# Designing a minibinder against a DUF4296 protein

## The target and its site

The target is a DUF4296 domain-containing protein from Ignavibacteriota, and the sequence used may be a single domain of it.

Target sequence: MKPARKISLVFILLFIFNFCSDKYEVEKNRLAHTYVDLLVVEDLYKDTDSLLNKRAKVFEKYSLTEELYDSAYKRMTFNIEEWDNFFELANTYLDSLKAIEKESEQKKR

The site is helical. It offers aromatic and aliphatic side chains, including Y35, L39, W83, F87 and L94, alongside charged ones such as E42, D43, D84, E88, D95 and K98. The binder has 74 residues and meets this surface with its third and fourth helices.

Starting binder: MSLVEELREKYGVSPEAIEYLLKEAIRNEMSPREVARLIIELVRGASEEVREVAREALAAYAKLEIRRMRRRRR

This is the structural model for those sequences.
């Protein structure tokens, strides 16, 4: 015998959980690009004020806040398969940046 | 036997194994893509603390590649 009240409670809990998840989800590709761009900025800018300003520009570029980025990145690393996929995306983007820079150097001849 | 299997056998899934792998990767100038796959395989099933060390190692290695790319100016 299946009481209707138990079914309703399970449905309500699933509904609430889905709303919370959707609100904080960040595209993995967007995360990977943000990650690489932050590494580049951290290598380019050594003084605190320039670094903070350029980091803010990266977050703005990808429509993220630092808090949302940090949370999404940390959650993603709980799952090894998603973590591996994230680095495939990040390294693909890094490879494309290297290719663009190499091509630019040849054209400047 | 793969390098990851050797490290897991010798050091276990530990920060020491990650450090050894990173040093070997730097010495052999491995691509960030290959290093990421090896470190992620090495720490499969690891604690959060060990995975945090792995995240830091991968970030450090990617920064090294970015520096190599930028240091070609003379």
């Amino acid at each position: 015998m299946k009481p209707a009240r138990k079914i309703s409670l399970v449905f309500i809990l699933l509904f609430i959980f889905n709303f919370c998840s959707d609100k904080y989800e960040v595209e993995k590709n967007r995360l990977a690009h943000t990650y690489v761009d932050l590494l580049v900025v951290e290598d380019l800018y050594k003084d605190t004020d320039s670094l903070l300003n350029k980091r803010a520009k990266v977050f703005e570029k990808y429509s993220l806040t630092e808090e949302l980025y940090d949370s999404a990145y940390k959650r993603m690393t709980f799952n090894i398969e998603e973590w591996d996929n994230f680095f495939e995306l990040a390294n693909t983007y890094l490879d494309s940046l290297k290719a663009i820079e190499k091509e630019s150097e040849q054209k400047k001849r | 036997m793969s390098l990851v299997e050797e490290l897991r056998e010798k050091y276990g899934v530990s920060p020491e194994a990650i450090e050894y792998l990173l040093k070997e990767a730097i010495r052999n100038e491995m691509s960030p893509r290959e290093v990421a796959r090896l470190i992620i395989e090495l720490v499969r099933g690891a604690s959060e603390e060990v995975r945090e060390v792995a995240r830091e190692a991968l970030a450090a290695y990617a920064k090294l590649e970015i520096r190599r790319m930028r240091r070609r100016r003379r």

All structures and outcomes here are model predictions, and none is an experimental measurement. Each trial makes one or more substitutions in the template, meaning the best design so far, and is judged against it.

## Trial 1: K63N

Binder K63, in helix 4, lies against target L39 and E42 and forms a salt bridge with E42. The K63N variant shows poorer predicted binding. The model cannot place it reliably on the target, so its contacts are unknown. Asparagine is short and neutral, and probably cannot replace the charge pair.

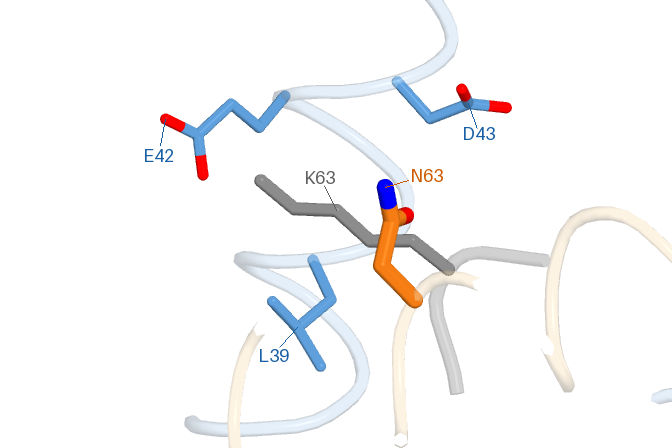
K63N near target L39, E42 and D43, with the old side chain gray, the new one orange and target residues blue. Only one of the repeated predictions is pictured each time, with dashes for its possible hydrogen bonds; only those that persist from model to model count as bonds in the text.

## Trial 2: A62K and R72I

Binder A62, in helix 4, only grazes target L39, while loop residue R72 has no lasting contact. The double variant's modelled binding falls far below the template's. No dependable pose emerges. A charged lysine beside a leucine may be unwelcome, but the two substitutions cannot be separated.

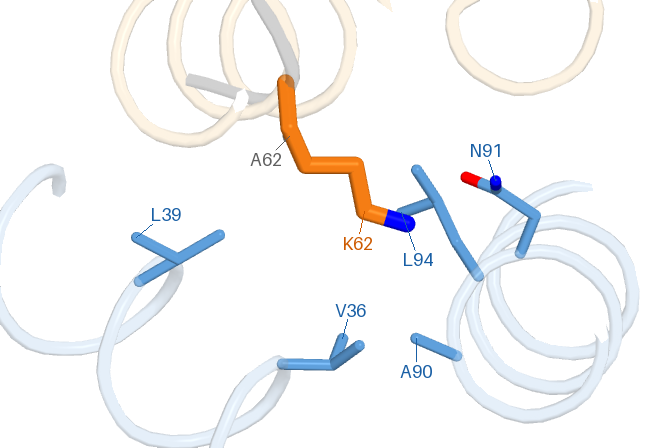
A62K, with the variant laid onto the earlier design's pose, near target V36, L39, A90, N91 and L94.

## Trial 3: R51W

Binder R51, in helix 4, rests against target W83. Relative to the template, R51W is predicted to make a much poorer binder. Its position on the target is uncertain. A rigid indole may not fit where a flexible arginine does.

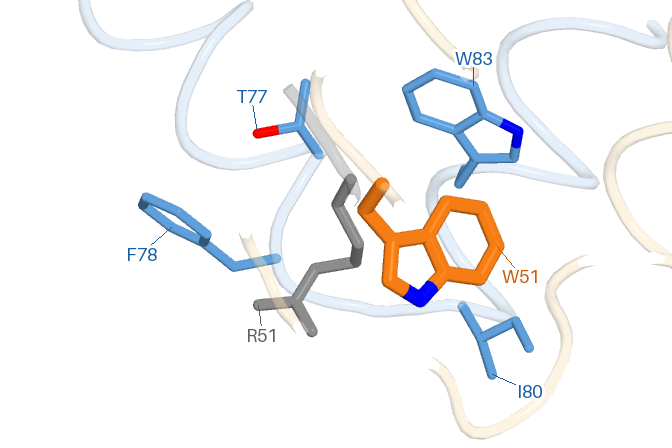
R51W near target T77, F78, I80 and W83.

## Trial 4: V43A

Binder V43, in helix 3, also contacts target W83. The V43A variant shows essentially unchanged predicted binding. Alanine still reaches W83, and binder A54 now touches it too, while binder I40 loses target D84. Valine's extra bulk seems dispensable, and the template stays as it is.

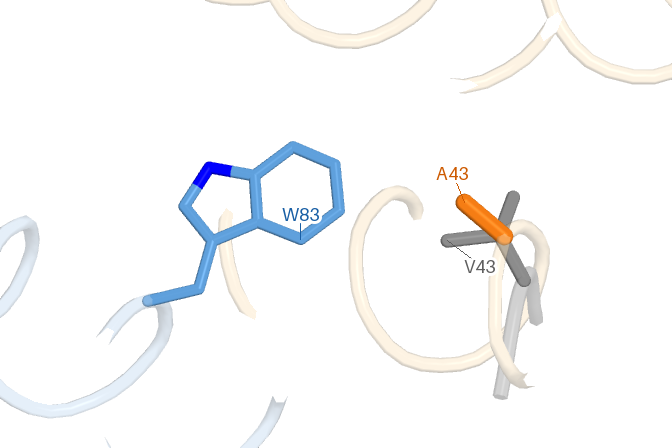
V43A beside target W83.

## Trial 5: A62L

Binder A62 makes only glancing contact with target L39. The A62L variant's computed binding far outperforms the template's, and it becomes the new template.

Leucine reaches target Y35, L39, F87 and L94. Elsewhere, binder R44 meets target I80 and binder A54 meets target W83, while binder K63 keeps its salt bridge to target E42 but fits less closely against it. The likely reason for the gain is that leucine fills a hydrophobic hollow that alanine leaves mostly empty, shielding nonpolar surface from water.

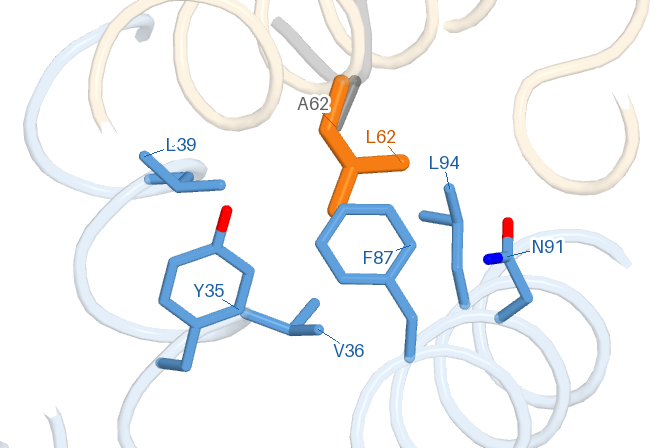
A62L among target Y35, V36, L39, F87, N91 and L94.

## Trial 6: R33K

Binder R33, in helix 3, lies along target E88 and N91 and forms salt bridges with target E88 and D95. Relative to the template, R33K gives a poorer binder in the model. Lysine keeps only the N91 contact. Although the charge is the same, arginine's longer reach and broad guanidinium group probably suit it better to spanning the acids.

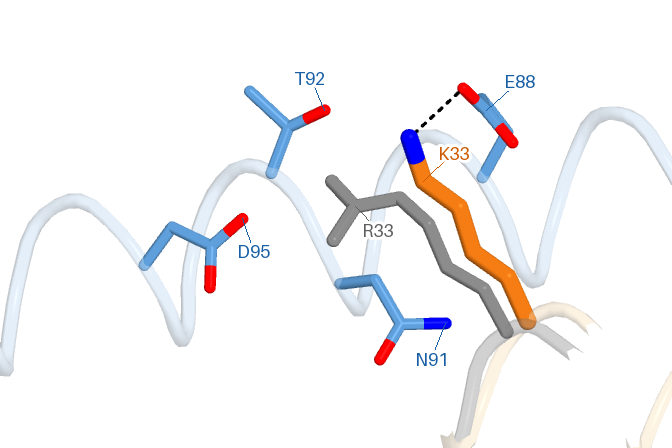
R33K near target E88, N91, T92 and D95.

## Trial 7: L58I

Binder L58, in helix 4, sits against target W83 and F87. The L58I variant shows poorer predicted binding. Isoleucine touches the same aromatic rings, so the contacts do not explain the decline.

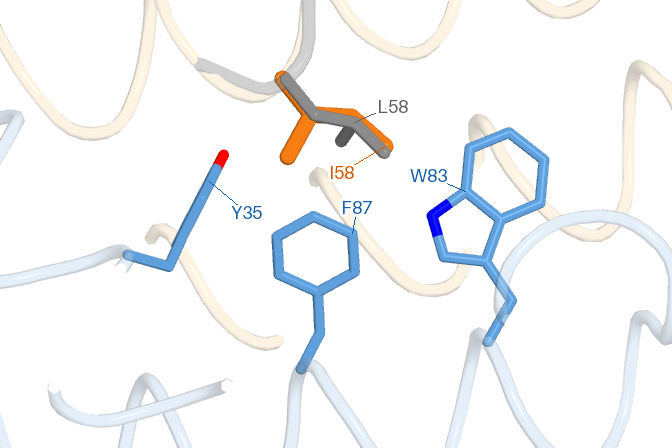
L58I near target Y35, W83 and F87.

## Trial 8: P32A and R51E

Binder P32, in helix 3, brushes target F87 and N91. In this template, binder R51 only skims target T77, F78 and W83. The variant's predicted binding underperforms the template's.

A32 just reaches N91, and E51 has no persistent partner. Binder R33, V43 and R44 also lose close contact with target E88, W83 and I80, respectively. Glutamate may be a poor match for a generally acidic surface, though P32A could contribute as well.

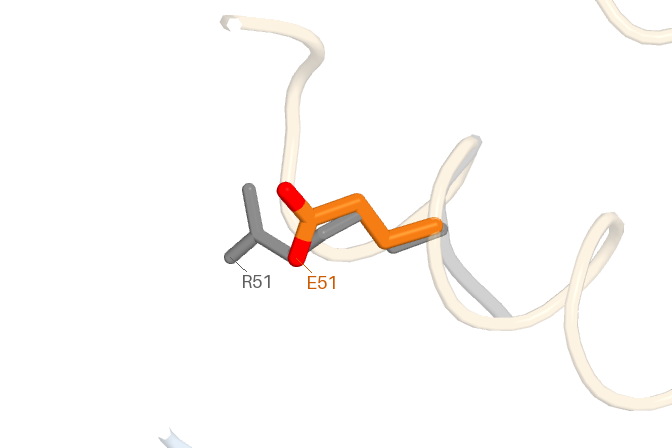
R51E, with the old binder laid onto the new pose and no target residue close enough to be drawn.

## Trial 9: K63N

This substitution now enters the template carrying L62, where binder K63 touches target L39 and pairs with target E42. Relative to that template, K63N is predicted to make a far poorer binder.

Asparagine only brushes target L39 and D43, and the salt bridge is gone. Binder R70 gains contact with target D43, but binder R44 loses target I80 and binder I66 loses target L94. With a decline in both backgrounds, a long, positive side chain appears to matter here.

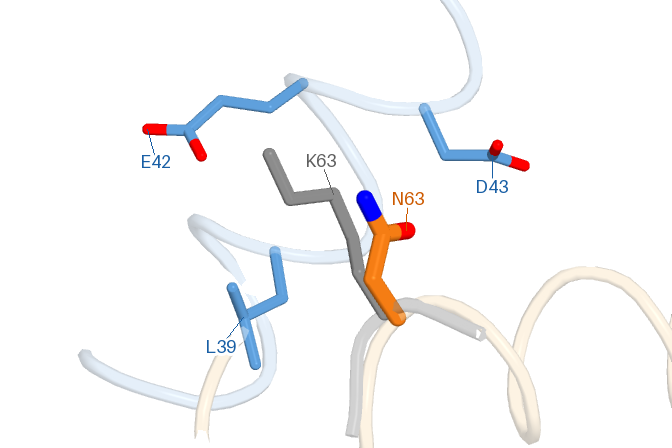
K63N near target L39, E42 and D43.

## Trial 10: P32A and R33K

Binder P32 lightly contacts target F87 and N91, and binder R33 bridges target E88 and D95. The double variant shows poorer modelled binding.

A32 stays marginal. K33 touches target N91 and this time pairs with E88, but again misses D95. Binder L62 also loses target L94, among other shifts. R33K alone is already unfavorable, so there is no need to blame P32A.

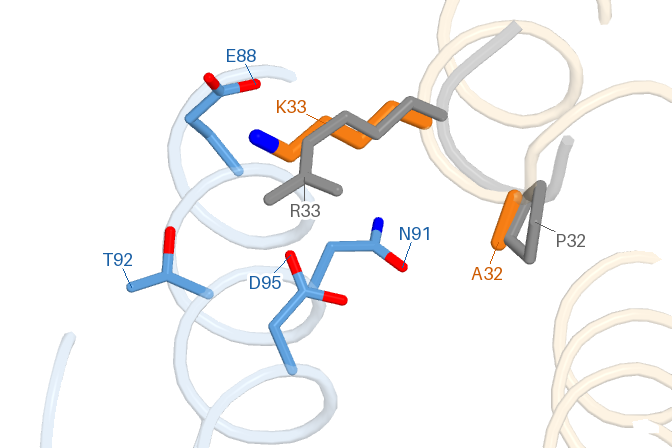
R33K and P32A near target E88, N91, T92 and D95.

## Trial 11: L58D and E65Q

Binder L58 contacts target W83 and F87, and binder E65, further along helix 4, forms a salt bridge with target K98. The variant's computed binding drops far below the template's. The model finds no trustworthy arrangement for the complex. Burying aspartate against aromatic rings should be costly, and glutamine gives up a charge pair, so either or both could be responsible.

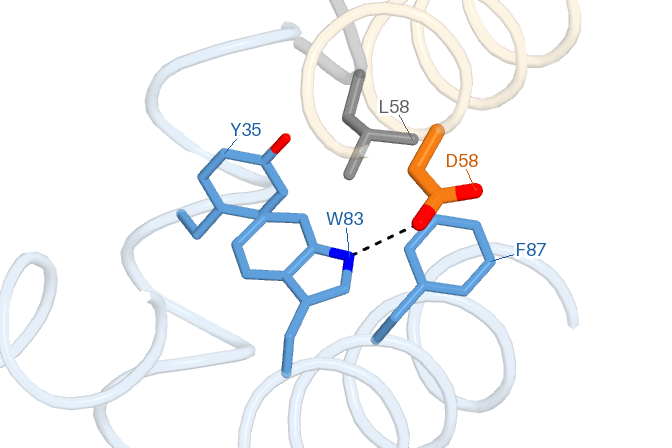
L58D near target Y35, W83 and F87.

## Trial 12: R70L

Binder R70, at the end of helix 4, touches target L44. Relative to the template, R70L yields an equivalent binder by prediction and is not carried forward. Leucine makes only faint contact with target V40. This peripheral position seems to contribute little in this template.

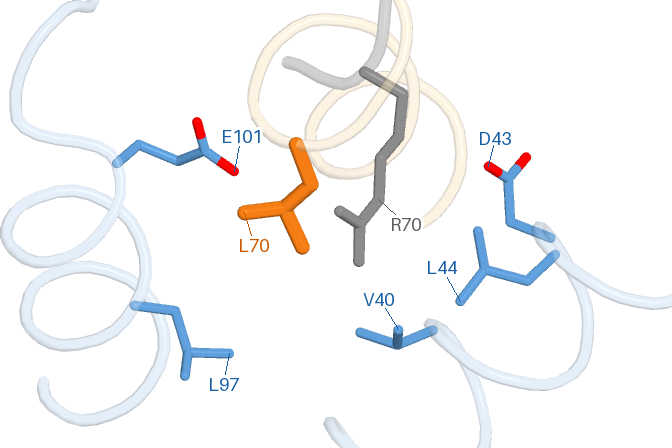
R70L near target V40, D43, L44, L97 and E101.

## Trial 13: E65Y and R73Q

Binder E65 pairs with target K98, while R73, in the binder's terminal loop, pairs with target E101 and touches target E105. The variant shows poorer predicted binding.

Y65 contacts target L94 and Q73 keeps E105, but both salt bridges disappear. Binder I40 and A54 also lose target D84 and W83, respectively. The new aromatic contact apparently does not make up for these losses, whose individual costs are unknown.

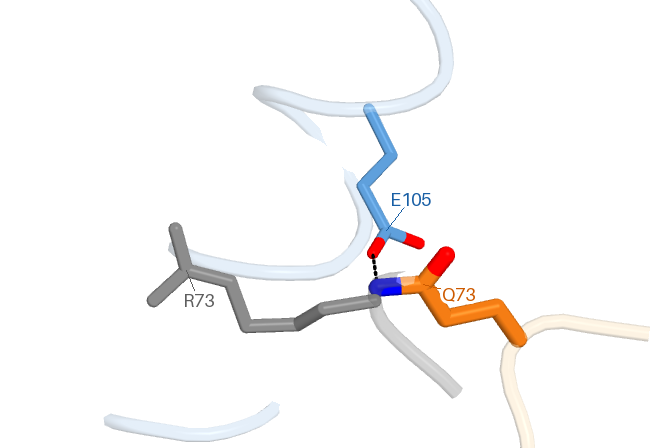
R73Q near target E105, with the old binder laid onto the new pose.

## Trial 14: L62I and E65D

Binder L62 nestles among target Y35, L39, F87 and L94, and binder E65 pairs with target K98. The variant's predicted binding parallels that of the template, which is retained.

Isoleucine keeps those neighbors except L94, and aspartate preserves the salt bridge. Binder R37 gains a bridge to target E88, while binder A54 and L58 lose target W83. Keeping a sizeable hydrophobe at 62 and an acid at 65 seems sufficient, though opposing effects could be cancelling.

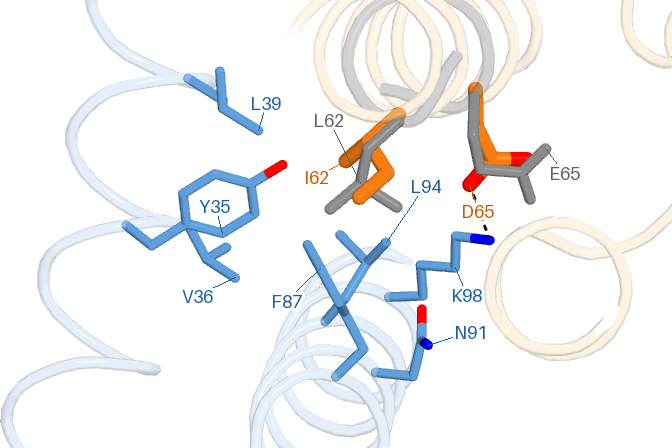
L62I and E65D near target Y35, V36, L39, F87, N91, L94 and K98.

## Trial 15: A36T and L58I

Binder A36, in helix 3, touches target F87, and binder L58 touches target W83 and F87. Relative to the template, the pair is predicted to make a far better binder. Both substitutions join A62L in the new template.

T36 forms a hydrogen bond with target N91, and I58 contacts F87 alone. Binder R33 adds a backbone hydrogen bond with N91, binder R44 gains a salt bridge to target D84, and binder K63 settles against target E42. In exchange, binder V43 leaves W83, and binder R55 loses target Y73 and its hydrogen bond to target T77.

L58I alone is unfavorable in the same template (trial 7), so adding A36T is what reverses the outcome, plausibly by anchoring helix 3 at N91. Whether threonine needs I58 beside it is untested.

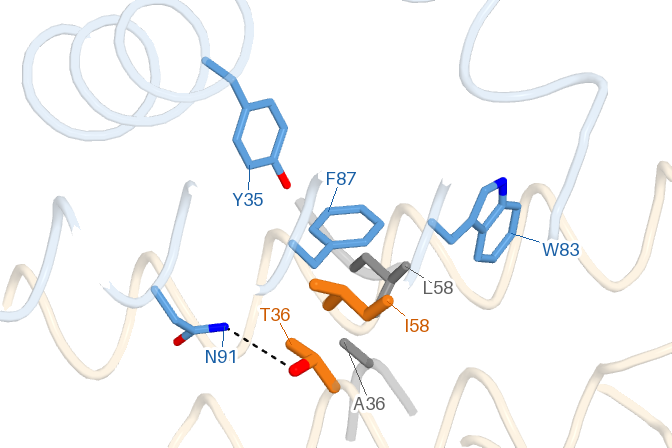
L58I and A36T near target Y35, W83, F87 and N91.

## Trial 16: P32A and R33M

Binder P32 grazes target N91. Binder R33 now has salt bridges to target E88 and D95, a backbone hydrogen bond with N91 and a hydrogen bond to target T92. The variant shows much poorer computed binding.

A32 still grazes N91. Methionine lies along E88 and N91 but makes none of the polar interactions. Their loss is the likeliest cause, consistent with the lysine trials, although P32A is never tested alone.

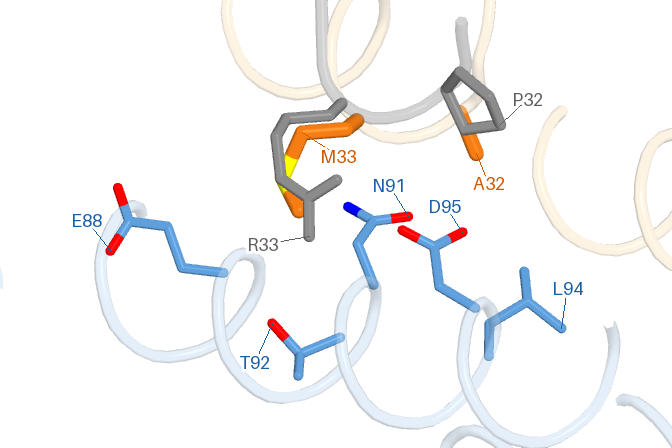
R33M and P32A near target E88, N91, T92, L94 and D95.

## Trial 17: K63R

Binder K63 lies against target L39 and E42, pairing with the glutamate. The K63R variant's modelled binding roughly matches the template's, and lysine stays. Arginine retains the L39 contact and the salt bridge, suggesting that either long, basic side chain serves.

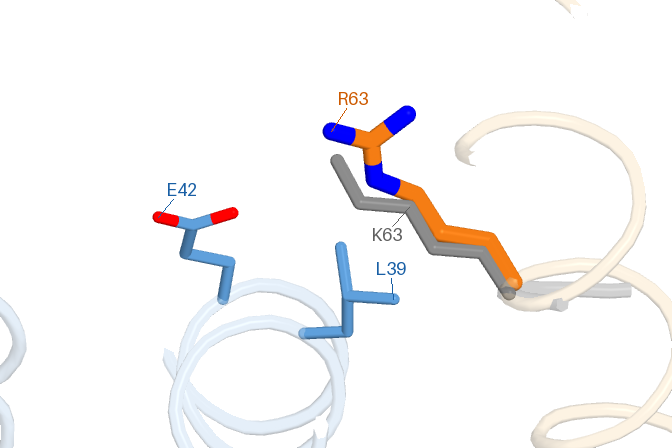
K63R beside target L39 and E42.

## Trial 18: R44F and R67S

Binder R44, in the loop after helix 3, forms salt bridges with target E81 and D84. Binder R67, in helix 4, forms one with target D43. Relative to the template, the two substitutions give a far poorer predicted binder.

F44 rests on target I80 and S67 scarcely reaches D43. Binder R55 regains target Y73 and T77, but binder R33 loses its backbone hydrogen bond with target N91. Removing charge pairs at both ends of the interface probably drives the decline, though neither arginine is tested separately.

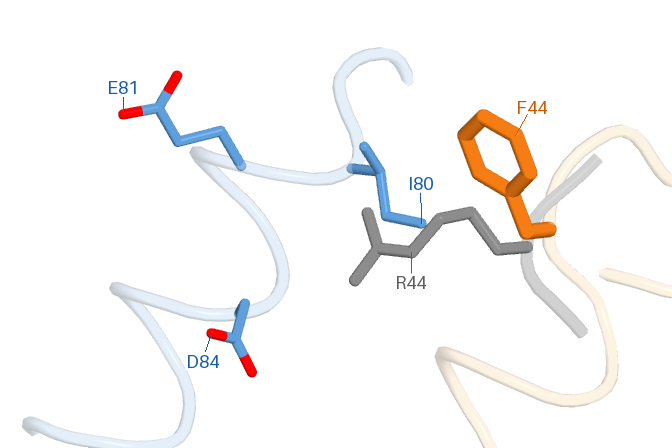
R44F near target I80, E81 and D84.

## Trial 19: L62G

In the current template, binder L62 contacts target Y35 and L39. The L62G variant shows far poorer predicted binding.

Glycine is left with a trace of contact to L39. Binder R33 loses its backbone hydrogen bond with target N91, and binder R44 its bridge to target D84. Glycine presumably empties the hollow and may also loosen the helix.

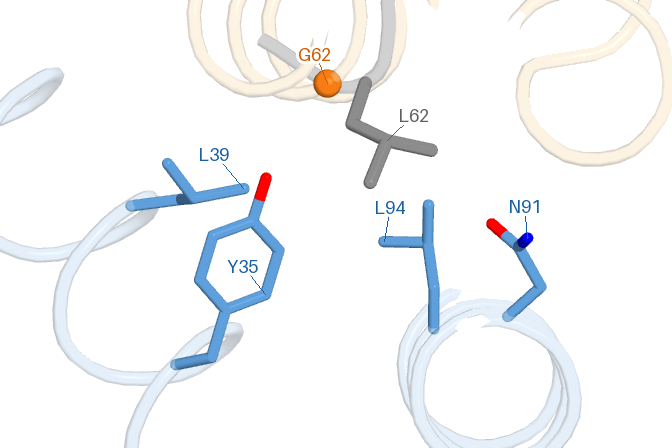
L62G near target Y35, L39, N91 and L94.

## The final design

The best design overall comes from trial 15 and carries A36T, L58I and A62L. Its predicted binding is far better than that of the starting binder, and the model is confident of its interface.

Final binder: MSLVEELREKYGVSPEAIEYLLKEAIRNEMSPREVTRLIIELVRGASEEVREVAREAIAAYLKLEIRRMRRRRR

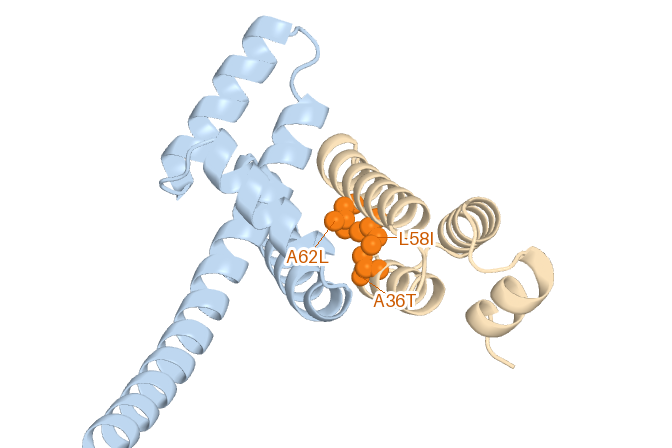
The whole final complex, with the target pale blue, the binder pale orange and side chains that differ from the start as orange spheres.

## What this target wants from a binder

The predictions favor a hydrophobic center. Binder position 62 needs a substantial aliphatic side chain facing target Y35 and L39. Leucine is best supported, isoleucine is tolerated alongside E65D, and alanine and glycine fall well short. Binder I58 covers target F87, but is favored only together with T36, which hydrogen-bonds to target N91. Binder I40 and I66 extend the nonpolar contact to target W83 and L39, respectively, though neither is varied here.

Around that center, the predictions favor complementary charges. Binder position 33 prefers arginine for target E88 and D95, and position 63 takes lysine or arginine for target E42. Evidence from paired substitutions also supports keeping arginines at binder positions 44 and 67, facing target E81, D84 and D43, and an acid at 65, facing target K98. Binder positions 43 and 70 appear more forgiving.

The changes to avoid, by these predictions, are neutral replacements for the salt-bridging residues at 33 and 63, tryptophan at 51, and probably any charge at 58 or 62. Even conservative substitutions need checking in context, since their computed effect can depend on what changes with them.